# Reading an antibody interface with a fungal FCP1 homology protein

The target is an FCP1 homology domain-containing protein from Dikarya, possibly a single domain of it: MVEVILNGRSMLYHVYKRPFVDYFLRKVSGWYTLVIFTASMQEYADPVIDWLDGGRGLFSRRFFRESCTQQQGGSYSKDLALVDEDLRRICLIDNSPISYSNHPANGIPIEGWISDPSDEALLDLLPVLDSLRFATDVRRILGIRGF

The starting binder is an antibody Fv: VH: QVQLVQSGAEVKKPGASVKVSCKASGYTSRKDYNSWVRQAPGQGLEWMGVILFFFYTKYAQKLQGRVTMTTDTSTSTAYMELRSLRSDDTAVYYCARGKYSYIDVWGQGTTVTVSS VL: DIQMTQSPSSLSASVGDRVTITCRASEDIFRILSWYQQKPGKAPKLLIYAASKLHTGVPSRFSGSGSGTDFTLTISSLQPEDFATYYCQQFDDGLTFGQGTKLEIK

Predicted complex (target, then binder):
Amino acid sequence: MVEVILNGRSMLYHVYKRPFVDYFLRKVSGWYTLVIFTASMQEYADPVIDWLDGGRGLFSRRFFRESCTQQQGGSYSKDLALVDEDLRRICLIDNSPISYSNHPANGIPIEGWISDPSDEALLDLLPVLDSLRFATDVRRILGIRGF
Amino acid sequence: QVQLVQSGAEVKKPGASVKVSCKASGYTSRKDYNSWVRQAPGQGLEWMGVILFFFYTKYAQKLQGRVTMTTDTSTSTAYMELRSLRSDDTAVYYCARGKYSYIDVWGQGTTVTVSS
Amino acid sequence: DIQMTQSPSSLSASVGDRVTITCRASEDIFRILSWYQQKPGKAPKLLIYAASKLHTGVPSRFSGSGSGTDFTLTISSLQPEDFATYYCQQFDDGLTFGQGTKLEIK
Repeated sequence: MVEVILNGRSMLYHVYKRPFVDYFLRKVSGWYTLVIFTASMQEYADPVIDWLDGGRGLFSRRFFRESCTQQQGGSYSKDLALVDEDLRRICLIDNSPISYSNHPANGIPIEGWISDPSDEALLDLLPVLDSLRFATDVRRILGIRGF
Repeated sequence: QVQLVQSGAEVKKPGASVKVSCKASGYTSRKDYNSWVRQAPGQGLEWMGVILFFFYTKYAQKLQGRVTMTTDTSTSTAYMELRSLRSDDTAVYYCARGKYSYIDVWGQGTTVTVSS
Repeated sequence: DIQMTQSPSSLSASVGDRVTITCRASEDIFRILSWYQQKPGKAPKLLIYAASKLHTGVPSRFSGSGSGTDFTLTISSLQPEDFATYYCQQFDDGLTFGQGTKLEIK
């Protein structure tokens, strides 16, 4: 359970980890500088991010809803130029294509997850992420159909 | 169902090179690891290396400098070349495919014999 | 490269026996470990992945357990077709195998 404090009131939420998320974060933190970019409000997101982090200092920066651009229909896009102007070596893993619509060649899609304990989607990303460490421009690799 | 069909047996002399091919048929995924594994007579399995896509490779430390792995995506064929052959390179060479956490498809094996 | 050490190197057992084979990693590999069965003259066959998940078509008498550095393959009641060599393989960094455990009929 994770405690969220909103306007001075404590709330408790049941939060579940996607299968292999702790292993995934351990591997990619050794390969990449990690950034959280979420359309959630900071007050909701921070307790969850802190729980995932477990005091390890995994995430170098955090961007929340105020850093997103609201699109027609209420969806949010995430401007990766806020993270780094040099888009050659940045990618965004997101279950919503609208999130990376400003930079489609930098997006890595993943299916959303709620509860399936047999889910291996995070492991399935590792081969691509492992190989992208050595690409001079990730957009050349991610732009190839069949990813 | 993916099937891996390897090139035929080879007999080589010390100092030569060998290049084994591995053609995938059926459904294939660019996200799969392509590994090479060898087994000397009466010995255990030895991982040789892995290639992802056409450019990312990682080789076993023992073989670094003597091995090259490549792929040809247009023909769905992986290649492993081992240079400067020695008698202790005599083995069955397997190509293999799988996900990050397992190998589930193996080729039939290619016997390479290195003798003077 | 991460070193994988299997115990025992060989084992004699009878049909119906329960056997346990262990595999130790030189570093923490979480649960990213597979078990394989190999019969003479054949390619290896996947039994267990992610330390404990049974691959499709593998009999339920096979089970795997462990996390971190210490892993176990268990066969609850040996059958005649189970006499083979068994290998563990880690997938955390590189793809190294244990040296194998030969399971022989007693």

The site includes helical residues around Y23, L123, P127 and S131, with loops bearing F20, P117–D119 and I144–F147. Binder residues are marked HC (heavy chain) or LC (light chain), and unmarked residues belong to the target. Numbering is sequential along each chain. Every structure and binding outcome here comes from computation, not experiment.

Each candidate is built on, and compared with, the best design so far.

## 1. LC I29K, D92L and D93Q

Problem: LC D92 forms salt bridges with R26 and K27, hydrogen-bonds to Y23 and K27, and rests against Y23. LC I29 grazes Y23 and R26, while LC D93 has no lasting contact. What happens to predicted binding with these mutations?

Solution: It likely falls sharply, and the candidate is dropped. No reliable pose emerges. Removing acids and adding lysine near a basic patch probably hurts, though the effects cannot be separated here.

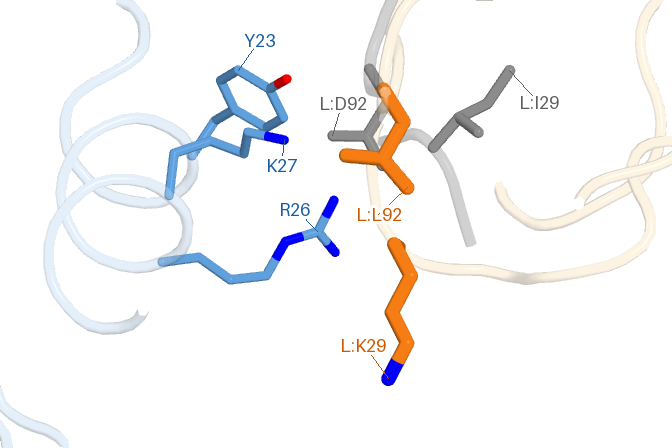
LC D92L and I29K, laid onto the earlier design's pose, with old side chains gray, new ones orange and target Y23, R26 and K27 blue. Each close-up shows one of several predicted models, with close polar atoms joined by dashes; the text goes by what most predictions agree on, which may be fewer bonds.

## 2. LC F30V

Problem: LC F30, in CDR-L1, lies against F20 and Y23. Is predicted binding increased, decreased or unchanged by valine?

Solution: Decreased, so phenylalanine stays. The binder's placement becomes uncertain. Valine is probably too small to cover these aromatic rings.

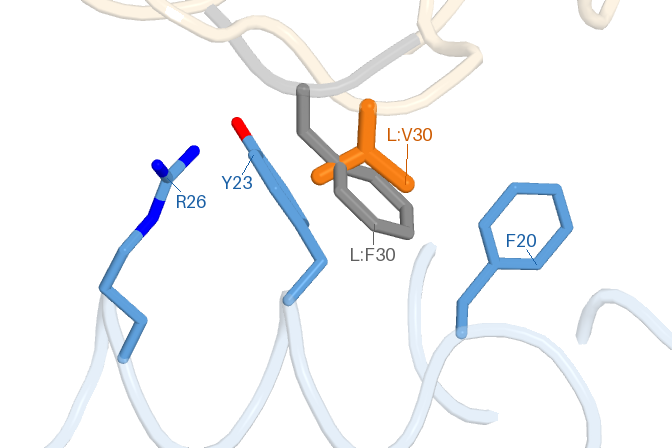
LC F30V with target F20, Y23 and R26.

## 3. LC F30L and K53Q

Problem: LC F30 meets F20 and Y23, and LC K53 pairs with E120. Would you estimate that leucine and glutamine strengthen, weaken or preserve binding?

Solution: They weaken it greatly, by this estimate, and are discarded. There is no dependable pose to inspect. Leucine lacks the flat ring and glutamine the positive charge, so either or both could be responsible.

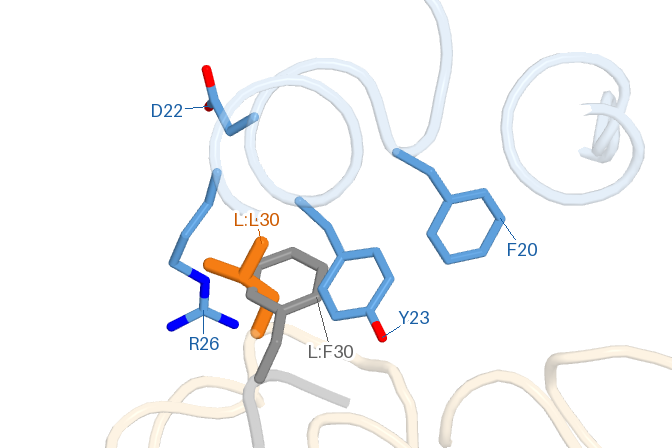
LC F30L with target F20, D22, Y23 and R26.

## 4. LC D92L

Problem: LC D92, the CDR-L3 acid engaging Y23, R26 and K27, now changes alone. What does leucine do to predicted binding?

Solution: It likely drops steeply, so aspartate remains. Again the complex cannot be placed with confidence. This mutation suffices for a loss like that of candidate 1, presumably because leucine's side chain offers neither charge nor hydrogen bonds.

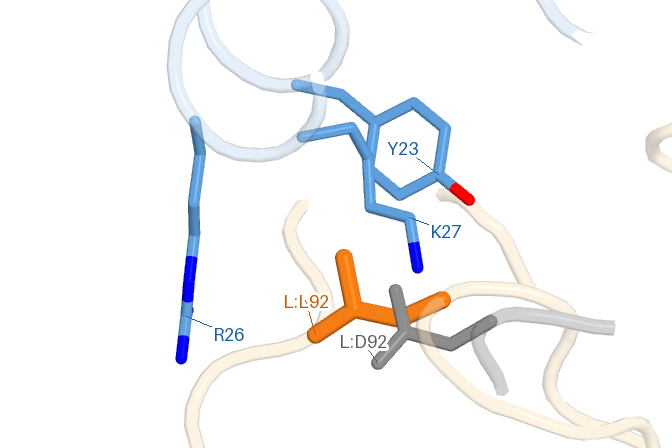
LC D92L with target Y23, R26 and K27.

## 5. HC Y100E and LC D92S

Problem: HC Y100, in CDR-H3, hydrogen-bonds to Y23 and nestles among Y23, L123, L126 and P127. LC D92 pairs with R26 and K27. How would you classify the predicted effect on binding?

Solution: Greatly decreased, and neither mutation is kept. The pose is unresolved. Glutamate plausibly suits the hydrophobic patch poorly, and serine cannot form salt bridges, but their shares of the loss are unknown.

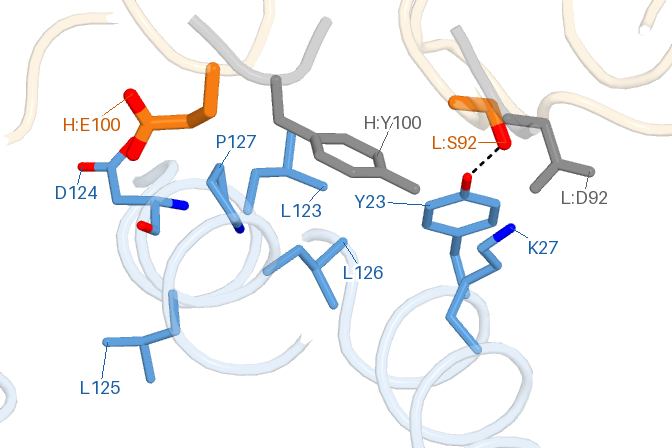
HC Y100E and LC D92S with target Y23, K27 and L123–P127.

## 6. HC L52I, HC Y102D and LC I29Y

Problem: HC L52 rests on P127, HC Y102 brushes E120, and LC I29 skims Y23 and R26. What is your best estimate for binding?

Solution: It is roughly preserved, by this estimate, and the best design so far stands. HC I52 still meets P127, LC Y29 remains marginal, and HC D102 brings a like charge near E120. Elsewhere, contacts form with E120, D22 and Y23, while some with P127, S131 and I141 lapse. These shifts may offset one another.

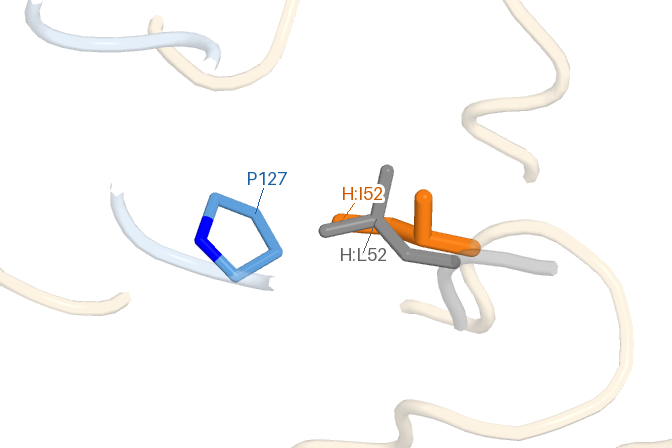
HC L52I with target P127, the old binder laid onto the new pose.

## 7. HC R30K

Problem: HC R30 hydrogen-bonds to the backbone of R145. What happens to predicted binding with lysine?

Solution: It likely stays put, and arginine is retained. Lysine finds no persistent partner, which suggests that this hydrogen bond contributes little.

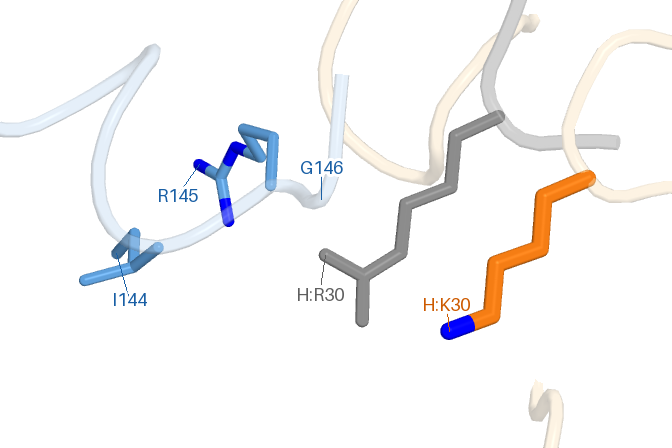
HC R30K with target I144, R145 and G146.

## 8. HC Y33I

Problem: HC Y33 leans on P127. Does isoleucine leave predicted binding increased, decreased or unchanged?

Solution: Essentially unchanged, so the mutation is not adopted. Isoleucine also reaches P127, and HC L52 picks up D130. A nonpolar side chain seems sufficient here, even without a ring.

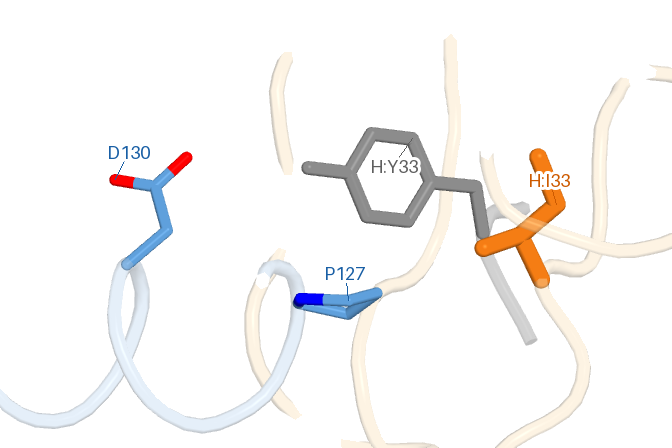
HC Y33I with target P127 and D130.

## 9. HC L52T and F55D

Problem: In CDR-H2, HC L52 touches P127, and HC F55 covers S131 and I141. Would you expect these mutations to strengthen, weaken or preserve binding?

Solution: They about preserve it, by this estimate, and are not carried forward. Threonine only grazes P127, aspartate makes no stable contact, and LC D28 loses its backbone hydrogen bond to R26. HC F54 newly meets V128 and may compensate, but the contacts do not fully explain this tolerance.

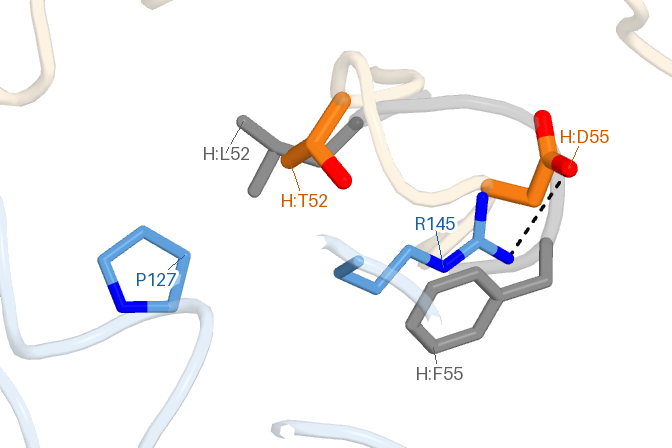
HC F55D and L52T with target P127 and R145, the old binder laid onto the new pose.

## 10. HC S101P

Problem: HC S101, in CDR-H3, scarcely reaches L123. What happens to predicted binding with proline?

Solution: It likely goes up, making this the best design so far. Proline settles against L123, LC Y49 gains packing and a hydrogen bond with E120, and LC K53 reaches F20. The nonpolar ring probably suits leucine better than serine does, and it may also stiffen the loop.

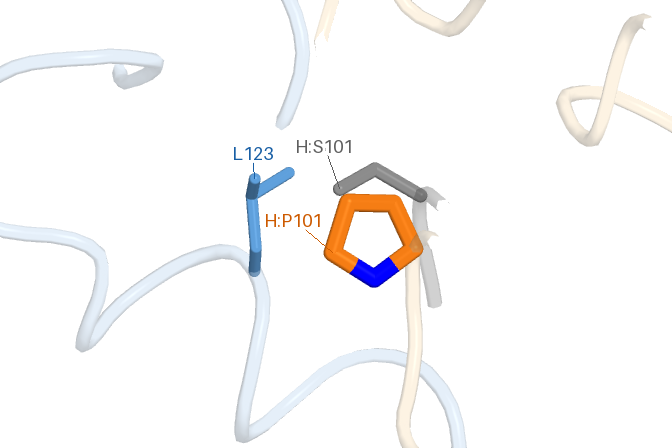
HC S101P with target L123.

## 11. HC Y56F and LC K53R

Problem: HC Y56 hydrogen-bonds to D130 and lies along D130, S131 and F134. LC K53 touches F20 and pairs with E120. How would you classify the predicted change in binding?

Solution: Increased, and both mutations are kept. HC F56 retains the packing without the hydrogen bond, while HC K58 now forms a salt bridge with D130. LC R53 keeps the lysine's contacts, rests on S118 and hydrogen-bonds to the backbones of P117 and S118. LC A50 gains F20, and HC F55 loses S131. Arginine's broad array of hydrogen-bond donors may help, although neither mutation is tested alone.

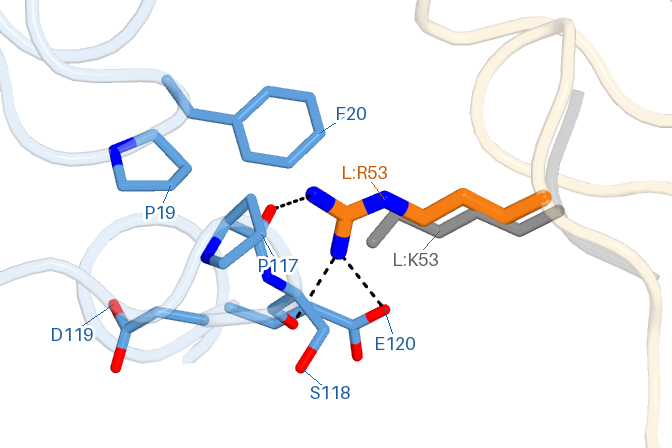
LC K53R with target P19, F20 and P117–E120.

## 12. HC K31R, LC R31E and LC L95Y

Problem: HC K31 touches F147, LC R31 touches F20, and LC L95 has no regular partner. What is your estimate of the effect on binding?

Solution: It strengthens, by this estimate, and all three mutations are carried forward. HC R31 shifts to V128, LC E31 stays on F20, and LC Y95 still makes no lasting contact. LC F30 gains R26 and LC I32 gains F20, while HC Y33 leaves P127 and LC D28 loses its salt bridge with R26. These trades point to no clear cause.

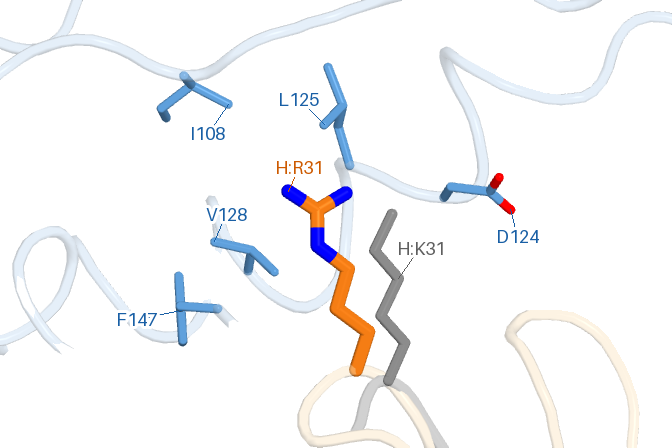
HC K31R with target I108, D124, L125, V128 and F147.

## 13. HC F56M, LC E31M and LC R53D

Problem: HC F56 spans D130, S131 and F134, and LC E31 meets F20. LC R53 lies on F20 and S118, bonds to the P117–D119 backbone and pairs with E120. What happens to predicted binding?

Solution: It likely falls a long way, and the candidate is set aside. HC M56 loses D130, LC M31 keeps F20, and other contacts reshuffle. LC D53 gives up the arginine's whole network and puts negative charge beside E120. That reversal is a plausible cause, though not an isolated one.

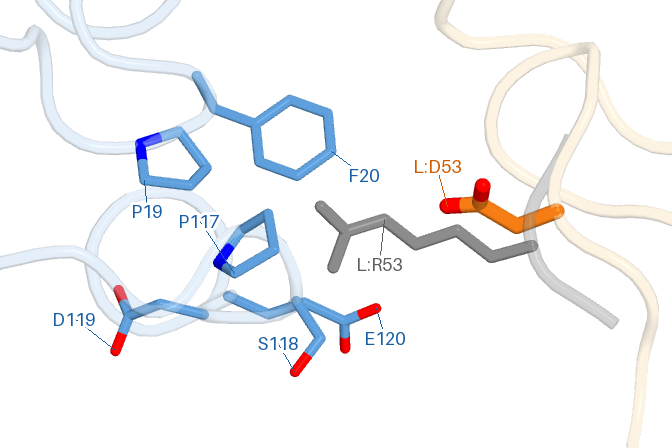
LC R53D with target P19, F20 and P117–E120.

## 14. HC L52S and LC R53F

Problem: HC L52 sits on P127, and LC R53 engages F20 and P117–E120. Is predicted binding increased, decreased or unchanged?

Solution: Strongly decreased, so both mutations are dropped. HC S52 trades P127 for a hydrogen bond to S131, while HC F54 gains F147 and HC F55 loses I141. LC F53 still covers F20 and S118 but loses the hydrogen bonds and salt bridge. Since candidate 9 tolerates a small polar residue at HC 52, losing arginine is the likelier explanation, though serine may contribute.

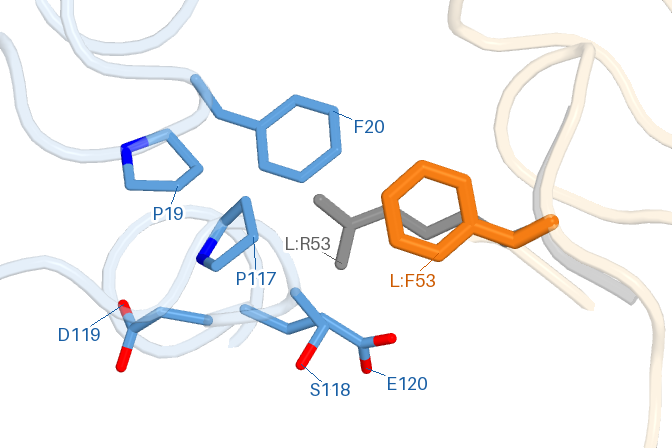
LC R53F with target P19, F20 and P117–E120.

## The resulting design

Candidate 12 is the overall best, with a confidently modelled interface and far better predicted binding than the start. It carries HC K31R, Y56F and S101P, plus LC R31E, K53R and L95Y.

Its sequence is: VH: QVQLVQSGAEVKKPGASVKVSCKASGYTSRRDYNSWVRQAPGQGLEWMGVILFFFFTKYAQKLQGRVTMTTDTSTSTAYMELRSLRSDDTAVYYCARGKYPYIDVWGQGTTVTVSS VL: DIQMTQSPSSLSASVGDRVTITCRASEDIFEILSWYQQKPGKAPKLLIYAASRLHTGVPSRFSGSGSGTDFTLTISSLQPEDFATYYCQQFDDGYTFGQGTKLEIK

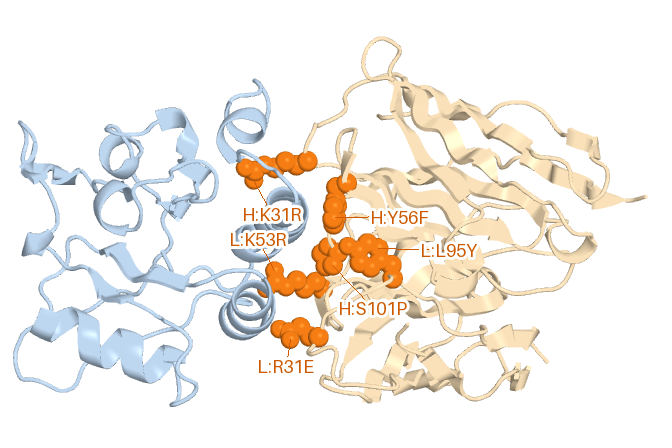
The whole final complex, with the target pale blue, the binder pale orange and side chains that differ from the start as orange spheres.

## What the predictions favor

Around Y23, the predictions favor aspartate at LC 92, facing R26 and K27, and an aromatic ring at LC 30. Against L123, they favor proline at HC 101. These three preferences have support from single mutations.

Combined mutations suggest keeping tyrosine at HC 100 for Y23 and the L123–P127 patch, arginine at LC 53 for E120 and the neighboring backbone, and a ring at HC 56 for F134. HC 30, 33, 52 and 55 appear more forgiving.

Avoid removing the acid at LC 92 or shrinking LC 30. Be wary of charge at HC 100 and of neutral or acidic residues at LC 53, since every candidate containing such a change is predicted to bind far more weakly.